Reading the interface of a minibinder against a Peptidase S74 domain-containing protein

The starting design is a 68-residue minibinder that meets its target with an opening loop and two helices. The loop and first helix lie mainly along a helical stretch of the target, while the second helix follows the target's N-terminal loops. The target is a Peptidase S74 domain-containing protein from unclassified Caudoviricetes, possibly just one domain of it. All structures and binding effects here are predicted, not measured.

Target: MSIINQNNVTLYSNNEPMSATVFNRPLQQIINEVNAYVPPESGSTYSAGDGLSLTGTTFAVNGTVVRTTGNFTVNGAFTFSQIVTGAGFNSTSDIRLKDRVEEVDATLYNTDSIKLCEWIWRDHECVPEHLRGVYDSGVIADEVLKVFPSCVSVNDFGYKTVDYGKLAVHLILSRKE

Starting design: FRYKLDLKIEYPSAAKEEIIDDFLADHMEMLEKLRASGVTDEEEAKKILDAGIDKIIEKVNKKLEALN

Folding the sequences together gives this model.
Amino acid sequence: MSIINQNNVTLYSNNEPMSATVFNRPLQQIINEVNAYVPPESGSTYSAGDGLSLTGTTFAVNGTVVRTTGNFTVNGAFTFSQIVTGAGFNSTSDIRLKDRVEEVDATLYNTDSIKLCEWIWRDHECVPEHLRGVYDSGVIADEVLKVFPSCVSVNDFGYKTVDYGKLAVHLILSRKE
Amino acid sequence: FRYKLDLKIEYPSAAKEEIIDDFLADHMEMLEKLRASGVTDEEEAKKILDAGIDKIIEKVNKKLEALN
């Protein structure tokens, strides 16, 4: 198989008198053909999908992928089906991010309607497997919702959740002398 | 048959640089042999040079195939 096409190289045996131009022409043509040649396997047969980058033959995860080292911002919601242990958990609370900050009359909250309860977790697909049949204690989300709606959210399955940290602040600061 | 080489050479890779330098050296060697042969007829010299160019093309093609 011929990579350099002989038709692209002008030989010396023609009706053209020899000159520097004629002499150099086939050499320049061969140089140009070498430089234009791209081997058939110069490209990759793979491409990177979301979360990956490909440089030559090397894949890496890109900066949108959370790893065990580094600082990461997650804009989406996370669900953890197991205990999360950490050095601390901070909520954004800087006054520069808040409008119409007003003190409330804490005596207006009917906090006595929020009861400390005990239960056994139901054998149910929306209860994490390790909790099914386990004794636990805490509050009922509907009772919290009636008093402190900002402490209650609904998860993707339609069940109410309570921010216990936020609730604790509300209960403590709402207590009567 | 004394012409200055006035070529525009760009080396996109080290492998191509070697291929180009090798064939230019082969061409120079062929010219030296042609000069030593005593051939003075221009048309006979052109035929010898054409045969040399054909041989160079074959050798360069072999080296380009090795890049695959």
């Amino acid at each position: 198989m011929s990579i350099i096409n002989q038709n692209n190289v002008t030989l010396y045996s023609n009706n053209e008198p020899m000159s520097a131009t004629v002499f150099n022409r086939p050499l320049q043509q061969i140089i140009n053909e070498v430089n234009a040649y791209v081997p058939p396997e110069s490209g990759s047969t793979y491409s990177a999908g979301d979360g990956l980058s490909l440089t030559g033959t090397t894949f890496a995860v890109n900066g949108t992928v959370v790893r065990t080292t580094g600082n990461f911002t997650v804009n989406g919601a996370f669900t953890f089906s197991q205990i999360v242990t950490g050095a601390g958990f901070n909520s954004t609370s800087d006054i520069r991010l808040k409008d119409r900050v007003e003190e409330v009359d804490a005596t207006l909250y009917n906090t006595d309607s929020i009861k400390l309860c005990e239960w056994i977790w139901r054998d149910h697909e929306c209860v994490p497997e390790h909790l099914r049949g386990v004794y636990d204690s805490g509050v009922i989300a509907d009772e919290v919702l009636k008093v402190f709606p900002s402490c209650v959210s609904v998860n993707d399955f339609g069940y109410k959740t309570v921010d216990y940290g936020k609730l604790a602040v509300h209960l403590i600061l709402s207590r009567k002398e | 048959f004394r012409y200055k080489l006035d070529l525009k050479i760009e080396y996109p890779s080290a492998a191509k640089e070697e291929i180009i330098d090798d064939f230019l050296a082969d061409h120079m060697e062929m010219l030296e042999k042609l000069r030593a042969s005593g051939v003075t007829d221009e048309e006979e010299a052109k035929k010898i040079l054409d045969a040399g160019i054909d041989k160079i093309i074959e050798k360069v093609n072999k080296k380009l195939e090795a890049l695959n």

Each round modifies the baseline, the best design so far.

Q: What follows from changing Leu5 to Ile in the binder's opening loop?

A: Predicted binding is about the same, so Leu5 stays. Both hydrophobic isomers rest against the target's Phe23, which seems to accept either shape.

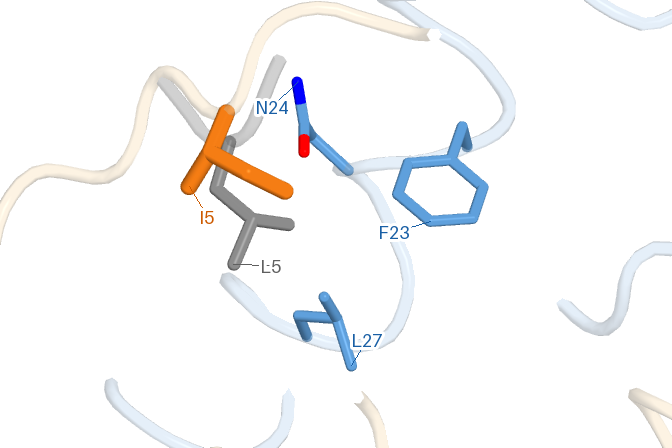
Leu5 to Ile, with the old side chain gray, the new one orange, and target Phe23, Asn24 and Leu27 blue. Throughout, dashed lines are the polar contacts of just the one model drawn; the text follows the consensus of the predictions, so the two can differ.

Q: How does Asn61 to Leu, in the second helix, fare?

A: It is strongly disfavored by the calculation and is dropped. Asn61 hydrogen-bonds to target Ser2 and the backbone of Ile3 and Ile4. A leucine side chain cannot make such bonds, a likely cause, although the variant cannot be placed reliably on the target.

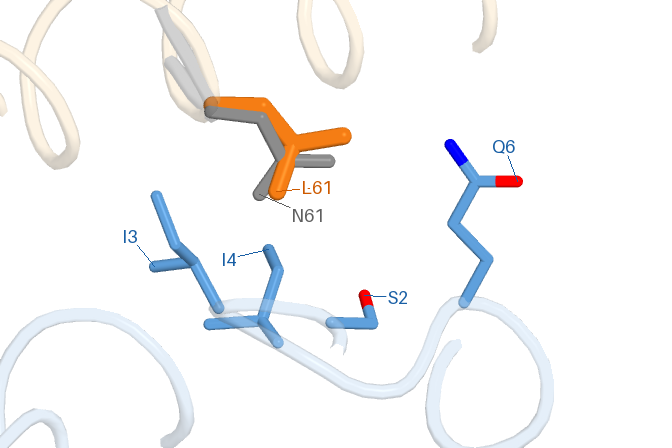
Asn61 to Leu beside target Ser2, Ile3, Ile4 and Gln6.

Q: What about Ile9 to Val, in the loop?

A: The calculation has no real preference, and the baseline stands. The shorter valine only grazes target Ile31, so isoleucine's fuller contact appears dispensable.

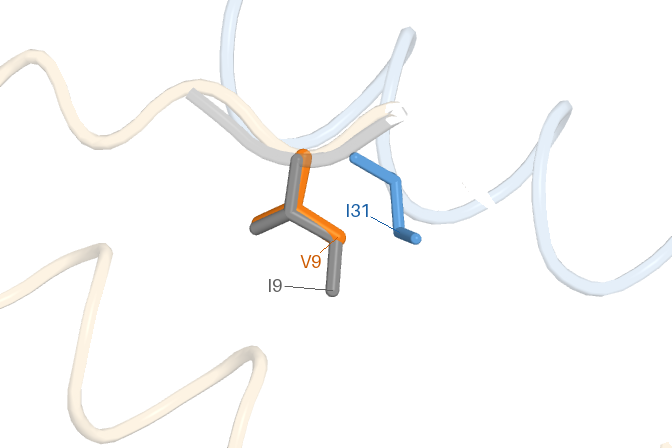
Ile9 to Val near target Ile31.

Q: What happens when Glu10 to Gly, in the loop, accompanies Asp50 to Asn, in the second helix?

A: The pair is predicted to bind better and enters the baseline. Position 10 loses its backbone hydrogen bond to target Asn35, but binder Ile9 gains one. Asn50 stays against target Leu11 and Tyr12 while giving up the bonds to Ser13, and binder Glu43 now reaches target Asn14 and Asn15. Glycine's flexibility may let the loop resettle, but neither replacement can be credited alone.

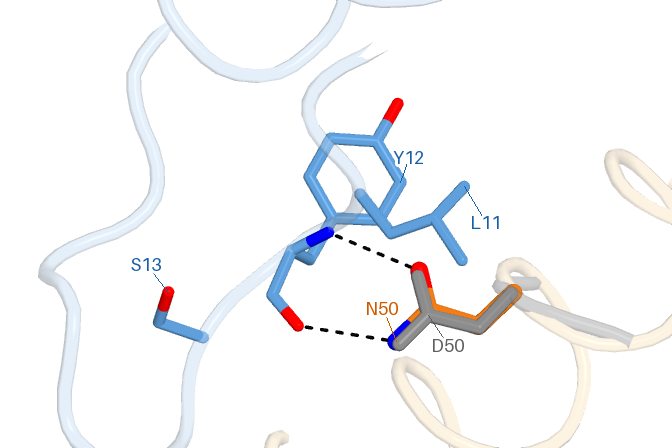
Asp50 to Asn with target Leu11, Tyr12 and Ser13.

Q: How do Leu31 to Phe and Ile53 to Trp, one in each helix, perform?

A: This design is predicted to bind worse and is set aside. Phe31 meets target Phe23 as leucine does. Trp53 adds contacts with target Leu27 and Ile30 and a hydrogen bond to Tyr12, yet binder Leu7, His27 and Ile57 each lose a contact. The added bulk may displace neighbors.

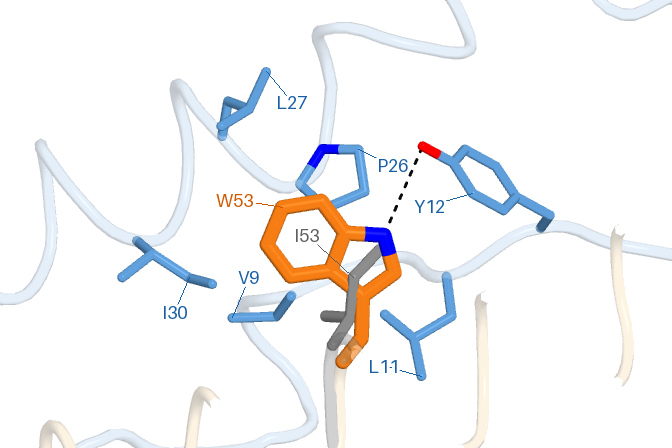
Ile53 to Trp among target Leu11, Tyr12, Pro26, Leu27 and Ile30.

Q: What is the effect of Tyr3 to Trp, in the loop?

A: Predicted binding holds level, and Tyr3 remains. In this baseline tyrosine only brushes target Phe23, whereas tryptophan covers Met18, Ser19, Ala20 and Phe23. Binder Glu43 loses its bond to target Asn15, perhaps offsetting that gain.

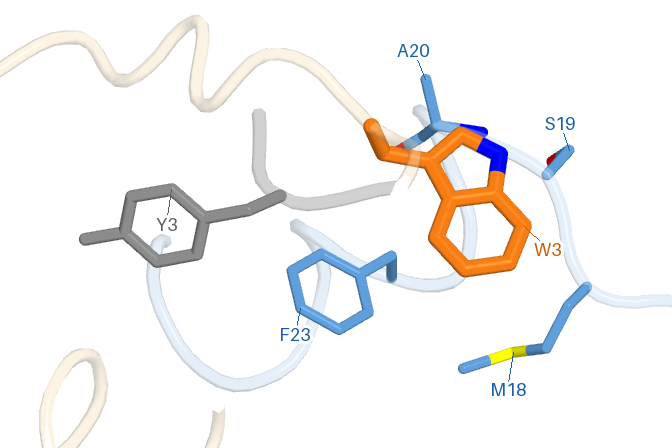
Tyr3 to Trp by target Met18, Ser19, Ala20 and Phe23.

Q: And Arg2 to Trp with Leu67 to Tyr, at opposite ends of the binder?

A: The pair is neither favored nor disfavored, and is not kept. Trp2 finds no lasting partner where arginine has little contact anyway. Tyr67 lies against target Tyr37 and Pro39, without evident benefit.

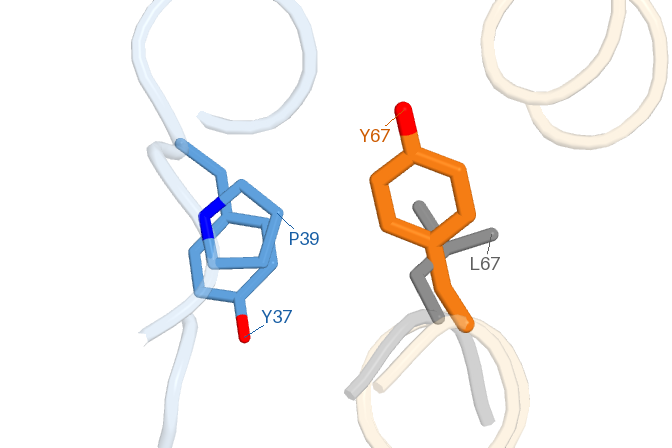
Leu67 to Tyr next to target Tyr37 and Pro39.

Q: What does Leu64 to Glu do, late in the second helix?

A: The calculation favors it, and it joins the baseline. Glutamate gives up leucine's contacts with target Ile4 and Val34, keeps Ile3 and Tyr37, and hydrogen-bonds to Tyr37. A carboxylate is a good partner for a tyrosine hydroxyl, which may explain the gain. Binder Ile19, Phe23 and Glu42 also pick up contacts.

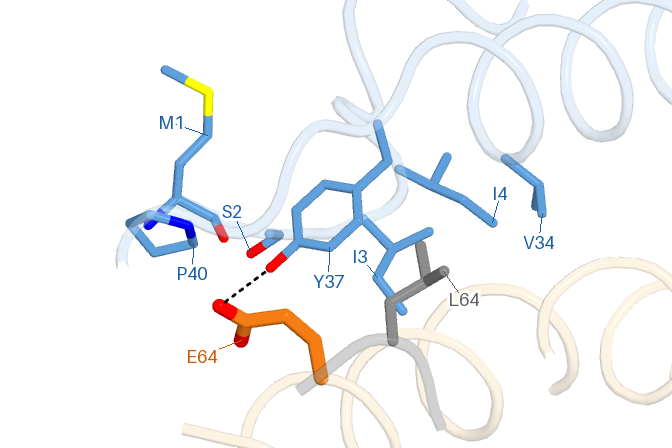
Leu64 to Glu amid target Ile3, Ile4, Val34 and Tyr37.

Q: How does Asp6 to Ala, in the loop, compare?

A: It is predicted to bind about equally, so Asp6 stays. Both residues merely skim target Asn24, suggesting that this side chain contributes little.

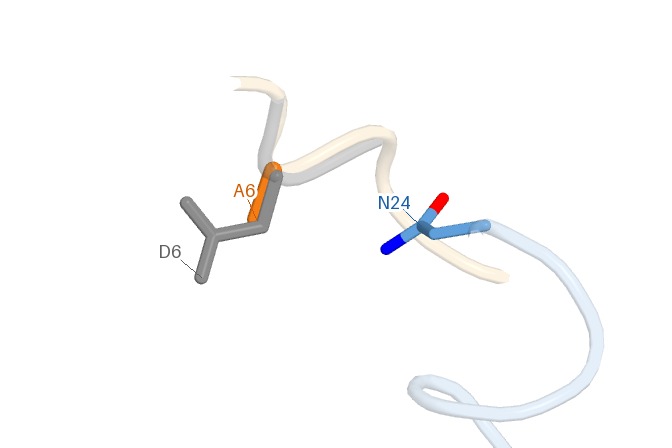
Asp6 to Ala near target Asn24.

Q: What does Ile9 to Val do on the present baseline?

A: Again the prediction hardly moves, and Ile9 remains. Either residue bonds to target Asn35 through its own backbone, which does not require isoleucine's extra carbon.

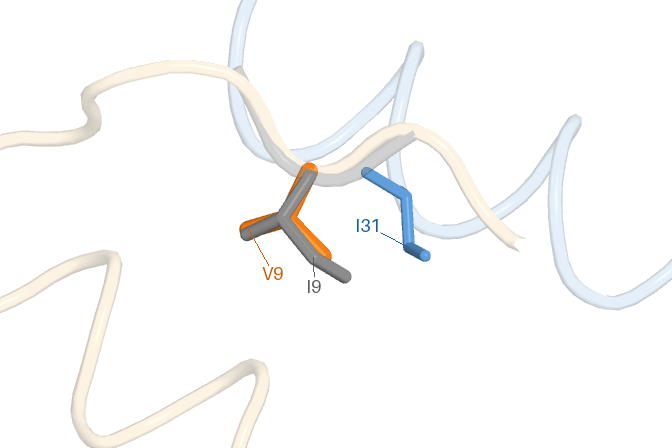
Ile9 to Val alongside target Ile31.

Q: What if Tyr3 to Trp comes with its loop neighbor Lys4 to Ser?

A: The calculation rates this much like the baseline, which stands. Tyr3 by now covers the same target patch as tryptophan does. The backbone bond to target Asn24 shifts from position 4 to position 3, and binder Leu5 leaves target Phe23, apparently an even trade.

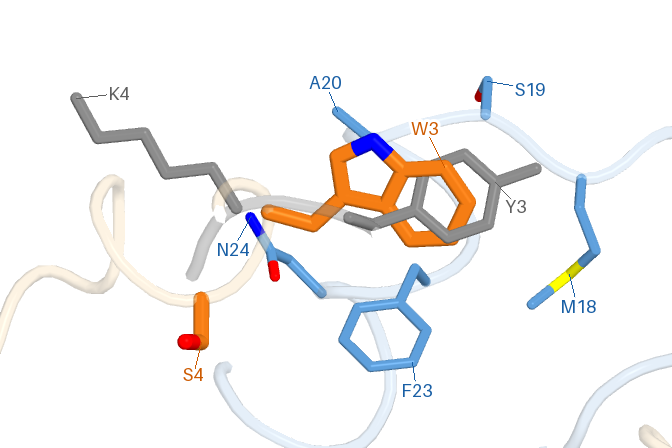
Tyr3 to Trp and Lys4 to Ser with target Met18, Ser19, Ala20, Phe23 and Asn24.

Q: What comes of His27 to Ala, in the first helix?

A: It is predicted to bind better and is carried forward. Alanine loses histidine's contacts with target Phe23 and Leu27. However, binder Phe1 now meets target Phe23, binder Tyr3 bonds to the backbone of target Met18, and the backbone of binder Asp6 bonds to target Asn24. The smaller residue may give the loop room to settle.

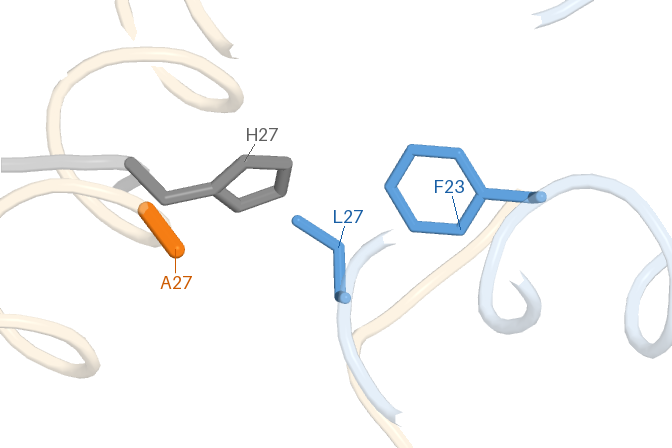
His27 to Ala facing target Phe23 and Leu27.

Q: How do Leu49 to Lys and Glu64 to Gln, both in the second helix, fare?

A: Together they are disfavored by the calculation, and neither is kept. Both positions retain their contacts, and Gln64 adds a bond to the backbone of target Met1, while binder Glu43 loses one to target Asn15. The contacts explain little. Placing a charge against target Tyr12 and Phe23, or removing one at position 64, could be responsible.

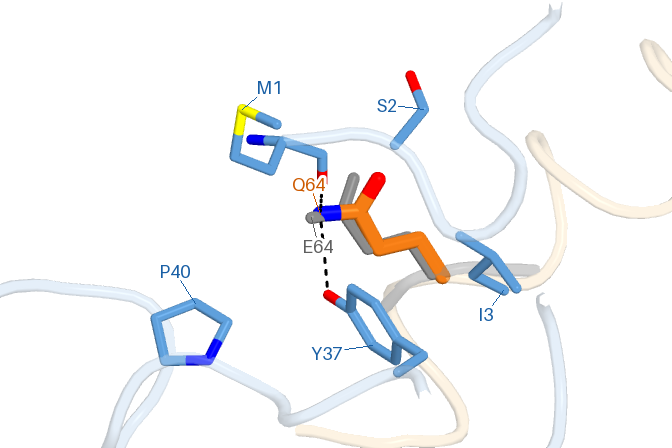
Glu64 to Gln near target Met1, Ile3 and Tyr37.

Q: What results from Lys8 to Pro, in the loop, with Glu64 to Leu?

A: The design is predicted to bind far worse and is discarded. Proline, which has no backbone NH, loses the bond to target Gln28, and the loop's bonds to target Met18 and Asn24 also disappear. Leu64 regains hydrophobic contacts but forfeits the bond to target Tyr37. The earlier comparison at position 64 suggests leucine bears some of the cost; proline is not tested alone.

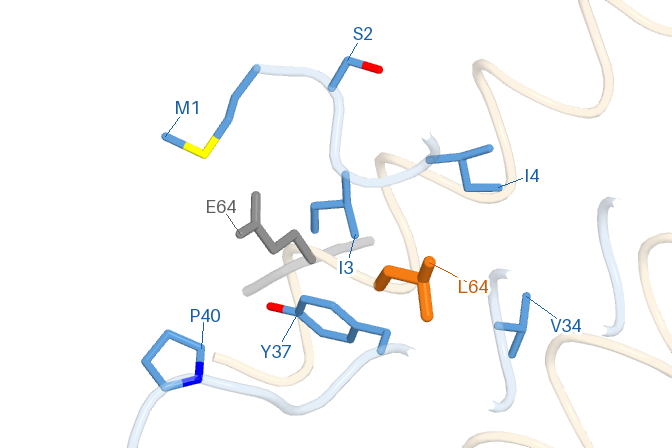
Glu64 to Leu among target Ile3, Ile4, Val34 and Tyr37.

Q: What about Tyr3 to Lys, in the loop?

A: The calculation disfavors it, so Tyr3 stays. Lysine makes no persistent contact where tyrosine covers target Met18, Ser19, Ala20 and Phe23, and binder Phe1 also loses its contact. Since tryptophan is tolerated, this patch probably prefers an aromatic ring.

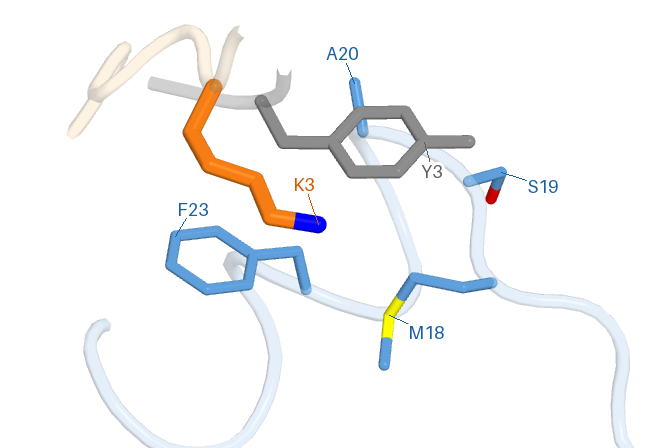
Tyr3 to Lys beside target Met18, Ser19, Ala20 and Phe23.

The best design overall carries Glu10 to Gly, His27 to Ala, Asp50 to Asn and Leu64 to Glu. It is predicted to bind far better than the start, with a confidently modelled interface.

Final design: FRYKLDLKIGYPSAAKEEIIDDFLADAMEMLEKLRASGVTDEEEAKKILNAGIDKIIEKVNKKEEALN

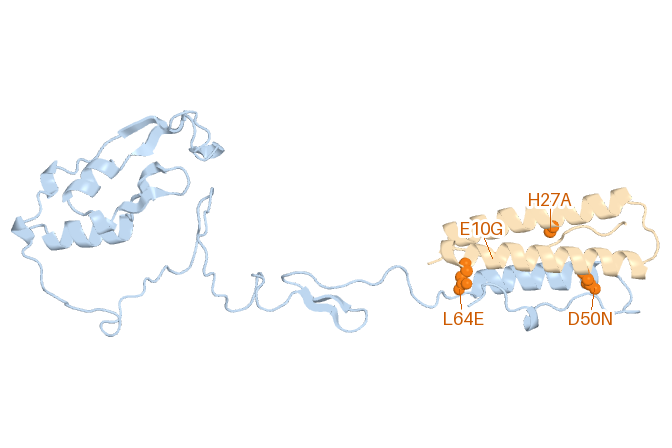
The final complex, with the target pale blue, the binder pale orange, and side chains that differ from the start as orange spheres.

The predictions favor a binder whose loop offers an aromatic ring at position 3 and backbone hydrogen bonds to target Asn24, Gln28 and Asn35. Hydrophobic binder residues, including Leu7, Phe23, Leu49, Ile53 and Ile57, cover the target's nonpolar side chains. Polar partners matter too: asparagine at 61 for the target's N-terminal backbone, and glutamate at 64 for its Tyr37. A small residue is favored at 27, as are Gly10 and Asn50 together. The predictions argue against leucine at 61 or 64 and lysine at 3. Less certainly, because they appear only in pairs, they also discourage proline at 8, bulky rings at 31 and 53, and Lys49 with Gln64.